Researcher: The target is a concanavalin A-like lectin/glucanase superfamily protein from Alphaproteobacteria, possibly a single domain of it: MEKTIWTLDSLEKIGGHAVSQEGSPKLIDTPAGKAVAFDGVEDIVYVADHPLAGAETWTIEAVFRPDGGAFEQRWLHLAEADPVNGDAQTPRTLFELRVVEGGWYSDAFTTGPGYNKALIVPENVFPLGRWYTVQQSFDGKIYRSYVDGVLQAEAEIAYVPQAAGRTAIGMRINKATPFKGAVHSLYFTRRALTPAEFQRLPEGL

The starting design is an 81-residue minibinder: MEPPMTPEERAEKVRQIEALQAELEALVASGKDDARIRELFEELFSDVAGLPFETLAEARQWQRLDEEVNETLMAWARRRQ

Computed backbone of the complex, before any changes:
């Protein structure tokens, strides 16, 4: 089994896919290579692909740094395309976060025909300004979310594979709920990985 | 498969969310029934996350609903410590 890897080291192509941008997202240097920084106001990157299209089971992993900003930030949005009604309300899977006193807490969300589930543990607050790995997975029955490979929440859902479409990074695909921070890399697997199989923080982060 | 939520369905869903939030606030104020409180938080967060919007003004309105749920949750958590 191989992971599909999207390293955010270019604003022209990510994962071999065409990229467009709005606002002024910026390439930055980290000890582990390039990342893209988002200003928490209007920065967004669109990638012309839904990397989990047709997947019956899956894992999404990210390496990112939340830097503060607004309460609600929906910073990764995988969307099925709808050429008639637009992509904002189609079947979709998101990484989200909430900024509260003391830091941030994670929110993973997936919705479509017959399923609509947010995995949120507001009591588990993590400091801002650090790099984290975050994960979410679906094993055919159970939807799970993790921070640094530690399980946060899980629920049974009747997931239906999403169709092809595109991805927004930095905000929802319709430019709501901007993220303040940086994203280094994303990993997509067509199987529910265990924590032992998750990507570690790159050395130096 | 499912058609987009109509304006009437959206308004009804918002009313349902507001009713659940009112129940949540009452239970948190009473200090009773923690299991029901947990169920309401989970349902409310999922419901608000799934609300469609056509404008940024609607998006901000839904964000305020989400903030209200979170404020109630944090109040409940602090009182239990």
């Amino acid at each position: 089994m191989e992971k599909t890897i999207w390293t955010l080291d270019s604003l022209e192509k990510i994962g071999g896919h065409a990229v467009s941008q709005e606002g002024s997202p910026k390439l930055i240097d980290t000890p582990a290579g390039k990342a893209v920084a988002f200003d928490g106001v209007e920065d967004i990157v669109y990638v012309a692909d839904h990397p989990l299209a047709g997947a019956e089971t899956w894992t999404i992993e990210a390496v990112f740094r939340p830097d503060g900003g607004a309460f609600e930030q929906r910073w990764l949005h995988l969307a099925e395309a709808d050429p008639v009604n637009g992509d904002a309300q189609t079947p979709r899977t998101l990484f989200e976060l909430r900024v509260v006193e003391g830091g941030w807490y994670s929110d993973a969300f997936t919705t479509g025909p017959g399923y609509n589930k947010a995995l949120i543990v507001p009591e588990n607050v993590f400091p801002l300004g650090r790099w984290y790995t975050v994960q979410q997975s679906f094993d055919g029955k159970i939807y799970r979310s993790y921070v640094d490979g530690v399980l946060q929440a899980e629920a049974e859902i009747a997931y239906v594979p999403q169709a092809a479409g595109r991805t927004a990074i930095g905000m929802r695909i319709n430019k709501a709920t901007p993220f303040k921070g940086a994203v280094h890399s994303l990993y997509f697997t067509r199987r529910a990985l265990t924590p032992a199989e998750f990507q570690r923080l790159p050395e130096g982060l | 498969m499912e058609p987009p939520m109509t304006p009437e369905e959206r308004a009804e869903k918002v009313r349902q969310i507001e009713a659940l939030q009112a129940e949540l606030e009452a239970l948190v104020a009473s200090g009773k029934d923690d299991a029901r409180i947990r169920e309401l938080f989970e349902e409310l967060f999922s419901d608000v996350a799934g609300l469609p919007f056509e404008t940024l003004a609607e998006a901000r309105q839904w964000q305020r609903l989400d903030e209200e749920v979170n404020e109630t949750l944090m109040a409940w958590a602090r009182r239990r410590q």

How does it sit?

Modeller: Every structure and outcome here is computed, and no affinity is measured. The binder uses helices 2 and 3 and the loop between them. Helix 2 lies against target Phe109, Asn116, Ala118, Ile120 and Pro122, and its Arg38 pairs with target Glu123. The loop reaches target Gln89, Arg172, Asn174 and Ala176. Helix 3 meets target Phe71, Glu72, Arg98, Tyr105 and Pro122.

Researcher: What happens with asparagine in place of the binder's Pro52, aspartate in place of Phe53 and serine in place of Met74?

Modeller: This mutant is predicted to bind much more weakly, and it has no reliable placement. In the parent, the best design so far, Pro52 touches target Gln89, Phe53 rests against target Arg172, Asn174 and Ala176, and Met74 grazes target Pro122. Trading all three for polar residues may remove useful nonpolar surface.

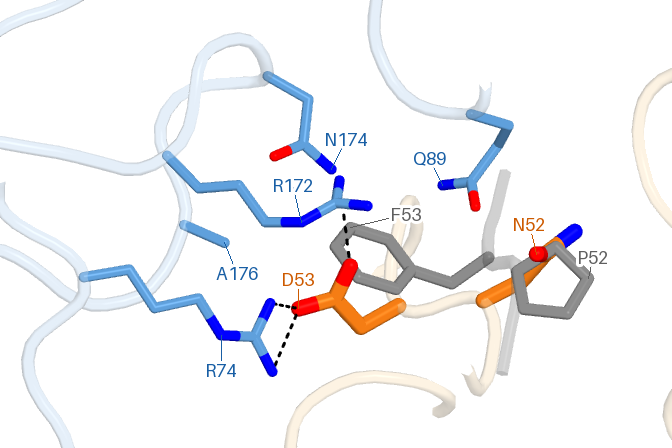
Aspartate in place of Phe53 and asparagine in place of Pro52, near target Gln89, Arg172 and Ala176, with old side chains gray, new ones orange and target residues blue. Throughout, dashed lines are the polar contacts of just the one model drawn; the text follows the consensus of the predictions, so the two can differ.

Researcher: And alanine in place of Ser46, with glutamate in place of Leu73?

Modeller: Computed binding drops sharply, leaving the pose uncertain. Ser46 hydrogen-bonds to the backbone of target Ala118, and alanine lacks its hydroxyl. Glutamate would bring charge to target Pro122, where leucine offers a nonpolar partner. Either could be responsible.

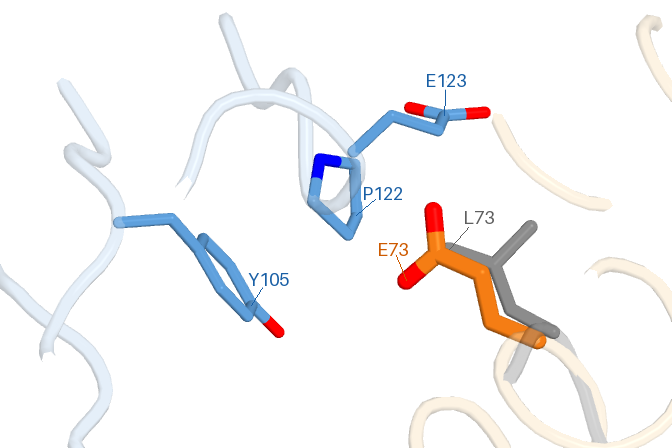
Glutamate in place of Leu73, overlaid on the parent's pose near target Tyr105, Pro122 and Glu123.

Researcher: What about valine in place of Ala49, histidine in place of Phe53 and tyrosine in place of Asp66?

Modeller: Together they are predicted to weaken binding greatly, and no dependable pose emerges. Tyrosine cannot keep Asp66's salt bridge with target Arg98, which is one plausible cost. However, the residue against target Phe109 and the loop's aromatic ring change too.

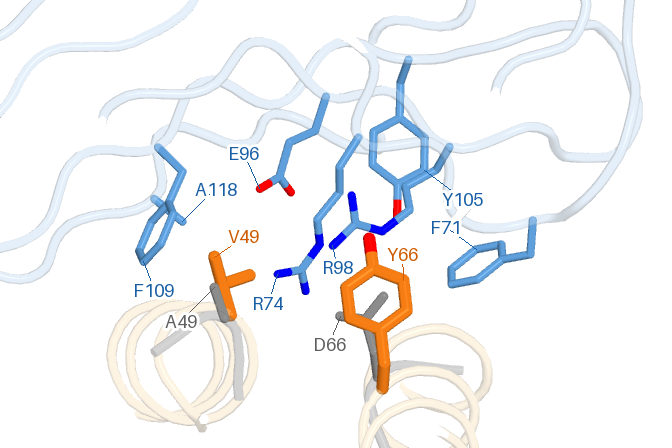
Tyrosine in place of Asp66 and valine in place of Ala49, overlaid on the parent's pose near target Phe71, Arg98 and Phe109.

Researcher: Suppose we put tyrosine in place of both Pro4 and Pro52, and histidine in place of Gln63?

Modeller: Computed binding falls steeply, with no settled position for the binder. In the parent, Pro4 brushes target Asn85, Pro52 meets target Gln89 and Gln63 meets target Glu72. Prolines restrain the backbone, so replacing them may loosen their loops.

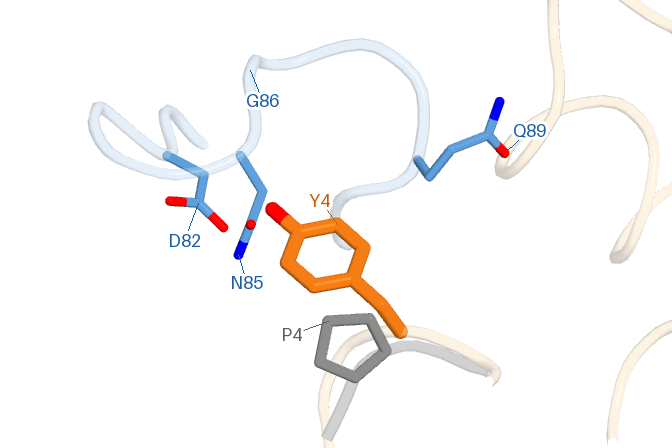
Tyrosine in place of Pro4, overlaid on the parent's pose near target Asp82, Asn85 and Gln89.

Researcher: How does alanine in place of Gly50 fare?

Modeller: It is predicted to bind more weakly, and its placement is doubtful. Gly50, in helix 2, only skims target Arg92, Phe109 and Asn116. Those contacts don't explain the cost of an added methyl group.

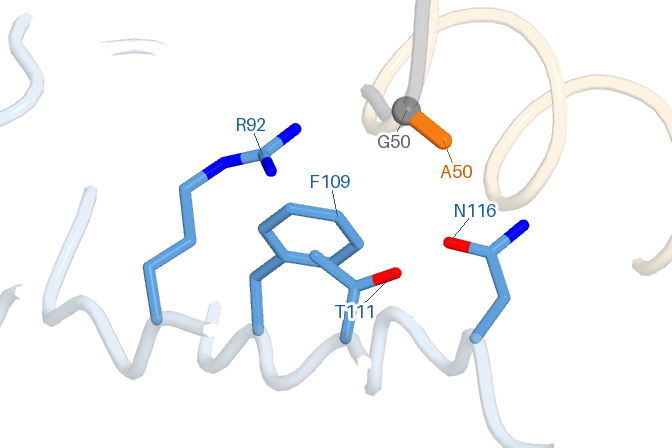
Alanine in place of Gly50, near target Arg92, Phe109 and Asn116.

Researcher: And methionine in place of Ser46, with leucine in place of Pro52?

Modeller: Computed binding goes far down, without a trustworthy pose. Methionine cannot make serine's side-chain hydrogen bond to target Ala118, and leucine removes the proline beside target Gln89. Either loss might matter.

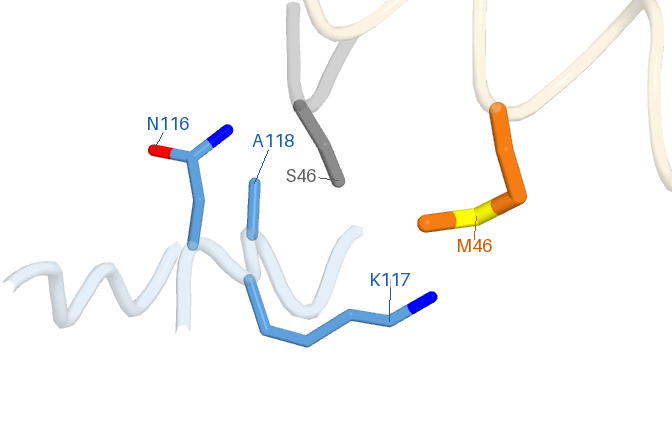
Methionine in place of Ser46, overlaid on the parent's pose near target Asn116, Lys117 and Ala118.

Researcher: What about tryptophan in place of Phe45, histidine in place of Ala49 and leucine in place of Ala77?

Modeller: This mutant is predicted to bind much more tightly and becomes the parent. Where Ala49 simply touches target Phe109, His49 also lies against target Asp107 and Ala118 and hydrogen-bonds to target Glu96, Arg98 and Asp107, with a backbone-mediated bond to target Arg74. Histidine can donate and accept hydrogen bonds, which probably suits this patch of mixed charges.

Trp45 keeps phenylalanine's contacts with target Ile120 and Pro122 and adds a hydrogen bond to the backbone of target Ala118. Leu77 reaches target Glu123, where alanine has no lasting contact. The three substitutions share the credit.

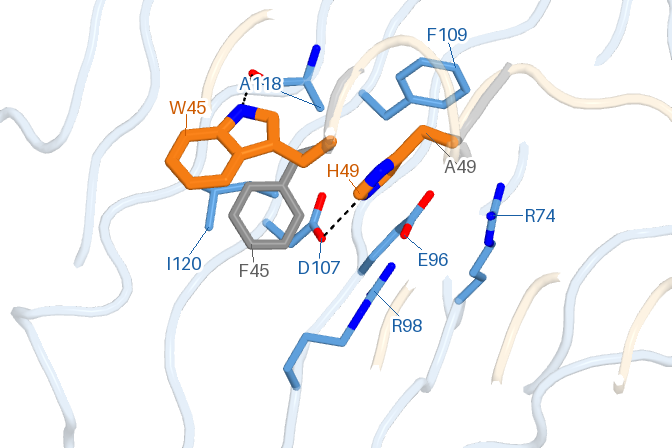
Histidine in place of Ala49 and tryptophan in place of Phe45, near target Glu96, Arg98, Asp107, Phe109 and Ile120.

Researcher: On that parent, what does alanine in place of Gly50 do alongside histidine in place of Asn70?

Modeller: Computed binding goes up, and both are carried forward. Like asparagine, His70 touches target Phe71 and Tyr105 and hydrogen-bonds to the tyrosine, but its ring may fit these aromatics better. Ala50 remains a glancing contact, now also near target Gln89. Its earlier cost arises in a different parent, so we cannot tell whether it helps here.

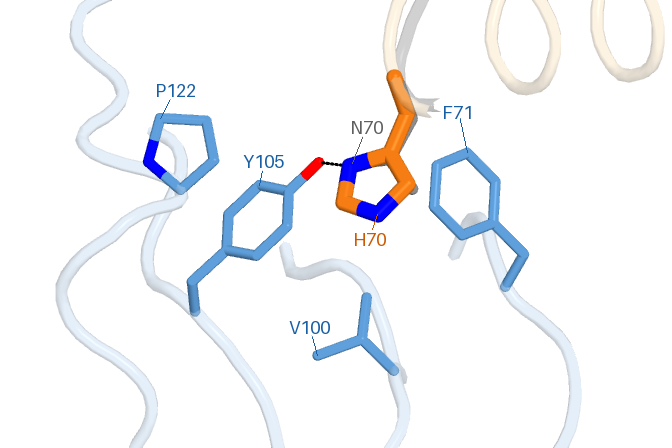
Histidine in place of Asn70, near target Phe71 and Tyr105.

Researcher: Next, tyrosine in place of His49 and leucine in place of Phe53?

Modeller: The pair is predicted to weaken binding severely, and the pose becomes unreliable. Tyrosine is longer and may not reproduce histidine's bonds to target Glu96, Arg98 and Asp107. Leucine also removes the ring against target Arg172, Asn174 and Ala176.

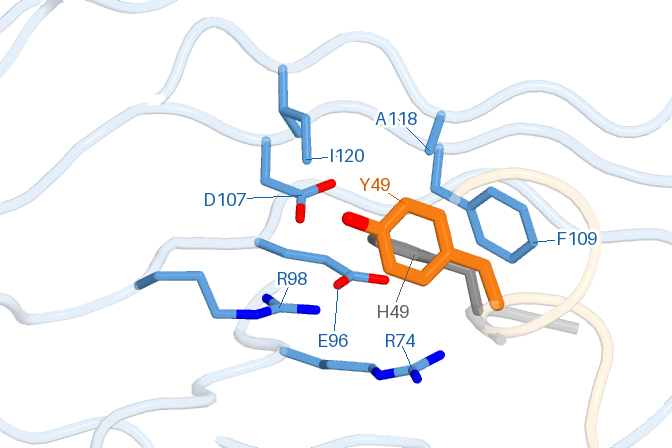
Tyrosine in place of His49, overlaid on the parent's pose near target Glu96, Arg98 and Asp107.

Researcher: And lysine in place of Glu42, with glutamate in place of Leu56?

Modeller: Computed binding is far lower, with no convincing placement. In this parent, Glu42 forms a salt bridge with target Lys117, so reversing its charge could turn attraction into repulsion. Leu56 only brushes target Lys175 and Ala176, though its replacement may contribute.

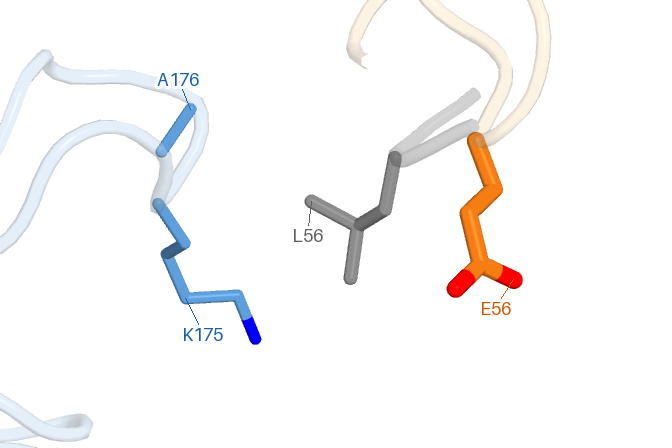
Glutamate in place of Leu56, overlaid on the parent's pose near target Lys175 and Ala176.

Researcher: What does valine in place of Leu73 do?

Modeller: It is predicted to strengthen binding and is kept. Valine still touches target Pro122, while contacts shift around it. Binder Trp62 gains target Glu72 and Thr177, and Leu77 gains target Pro122. Meanwhile, Trp45 loses target Pro122, Phe53 loses target Asn174 and Gln63 loses target Glu72. A shorter nonpolar side chain may let helix 3 settle more favorably.

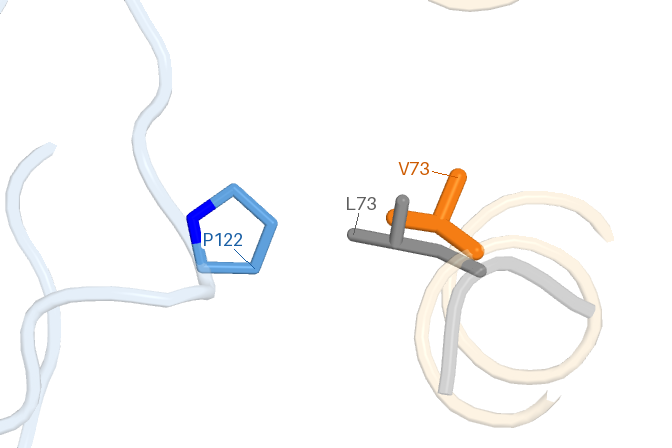
Valine in place of Leu73, beside target Pro122.

Researcher: How about phenylalanine in place of His49, serine in place of Phe53 and arginine in place of Glu67?

Modeller: The mutant is predicted to bind far more weakly. Phe49 occupies histidine's patch but cannot make its side-chain hydrogen bonds to target Glu96, Arg98 and Asp107, suggesting that a ring alone is insufficient. However, Ser53 also gives up the contact with target Ala176, and binder Pro52 leaves target Gln89. Arg67 touches target Phe71, as glutamate does.

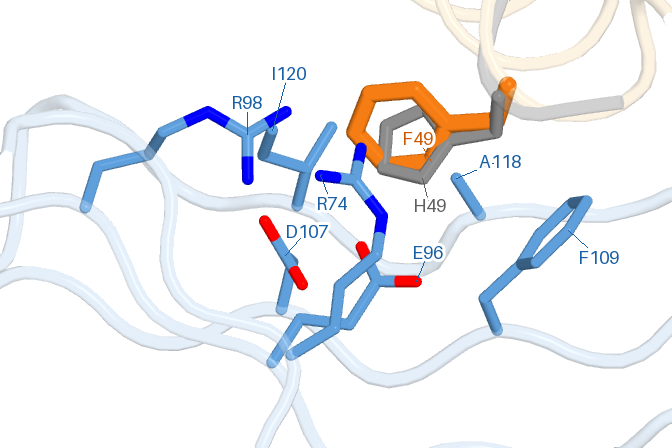
Phenylalanine in place of His49, near target Glu96, Arg98, Asp107 and Phe109.

Researcher: And histidine in place of Met1, with alanine in place of Leu77?

Modeller: Computed binding goes down substantially. His1 keeps methionine's contact with target Asp82 and adds hydrogen bonds to target Glu80 and the backbone of target Ala81, but bonds from a chain end may be worth little. Ala77 keeps target Glu123 and loses target Pro122, a possible cost even though binder Met74 now touches that proline.

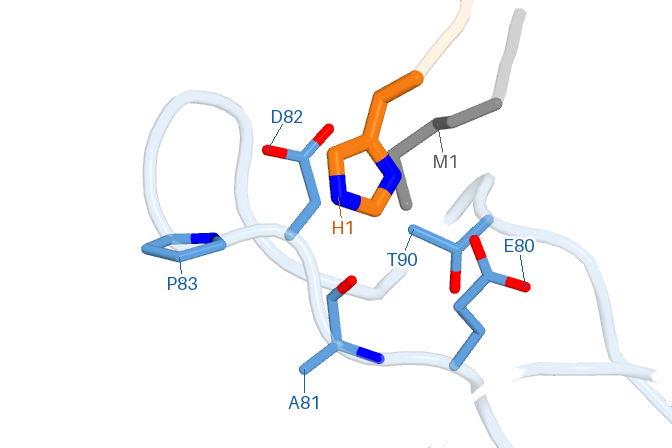
Histidine in place of Met1, near target Glu80, Ala81 and Asp82.

Researcher: What about tryptophan in place of Glu42?

Modeller: This single substitution is predicted to weaken binding greatly. Tryptophan hydrogen-bonds to the backbone of target Ile120 and touches target Ala153, but the salt bridge with target Lys117 disappears. As with the lysine mutant, the likely lesson is that negative charge matters here.

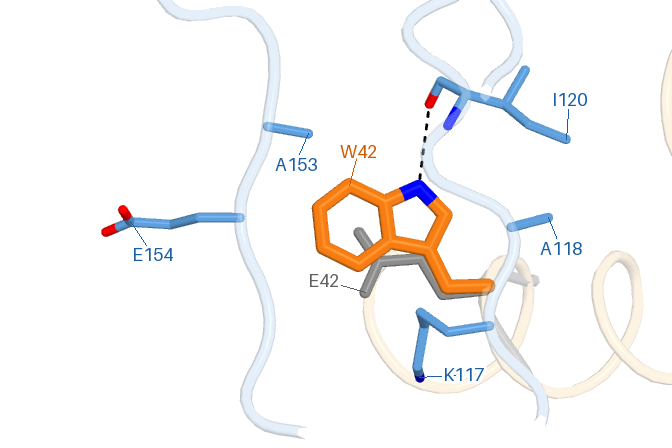
Tryptophan in place of Glu42, near target Lys117, Ile120 and Ala153.

Researcher: And asparagine in place of Asp33, glutamate in place of Asp34 and methionine in place of Gln63?

Modeller: Computed binding goes down. None of these positions holds a steady contact with the target before or after, and binder His49 even gains a contact with target Ile120. The contacts leave this result unexplained.

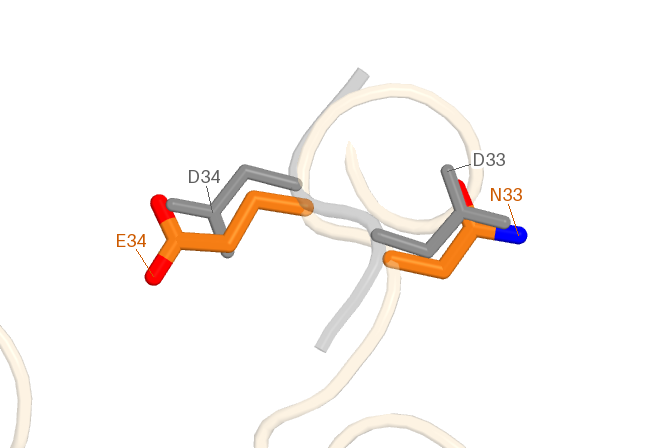
Asparagine in place of Asp33 and glutamate in place of Asp34, with no target residue near enough to draw.

Researcher: Which design is best overall?

Modeller: The one carrying Trp45, His49, Ala50, His70, Val73 and Leu77. It is predicted to bind much more tightly than the start, with a confidently modelled interface. Its sequence is: MEPPMTPEERAEKVRQIEALQAELEALVASGKDDARIRELFEELWSDVHALPFETLAEARQWQRLDEEVHETVMAWLRRRQ

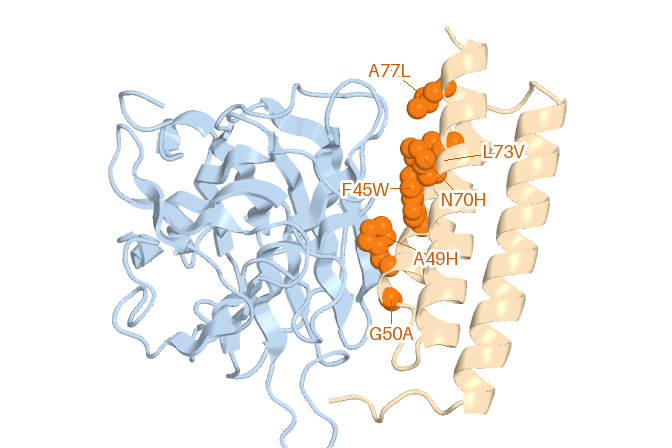
The final complex, with the target pale blue, the binder pale orange and side chains that differ from the start as orange spheres.

Researcher: What does this target want from a binder?

Modeller: On helix 2, the predictions favor histidine at 49 for the target's Glu96, Arg98 and Asp107, a large aromatic at 45 against target Arg98 and Ile120, and serine at 46 for the backbone of target Ala118. On helix 3, they favor a hydrogen-bonding ring at 70 beside target Phe71 and Tyr105, compact valine at 73 and leucine at 77 against target Pro122. Salt bridges complete the interface, from binder Arg38, Glu42 and Asp66 to target Glu123, Lys117 and Arg98 respectively.

They disfavor giving up the acid at 42, even for new contacts. Mutants that replace Ser46, His49, Pro52 or Phe53, or put charge at 73, also fare poorly. Those substitutions always come with others, so the evidence is firmest for Glu42 and Val73.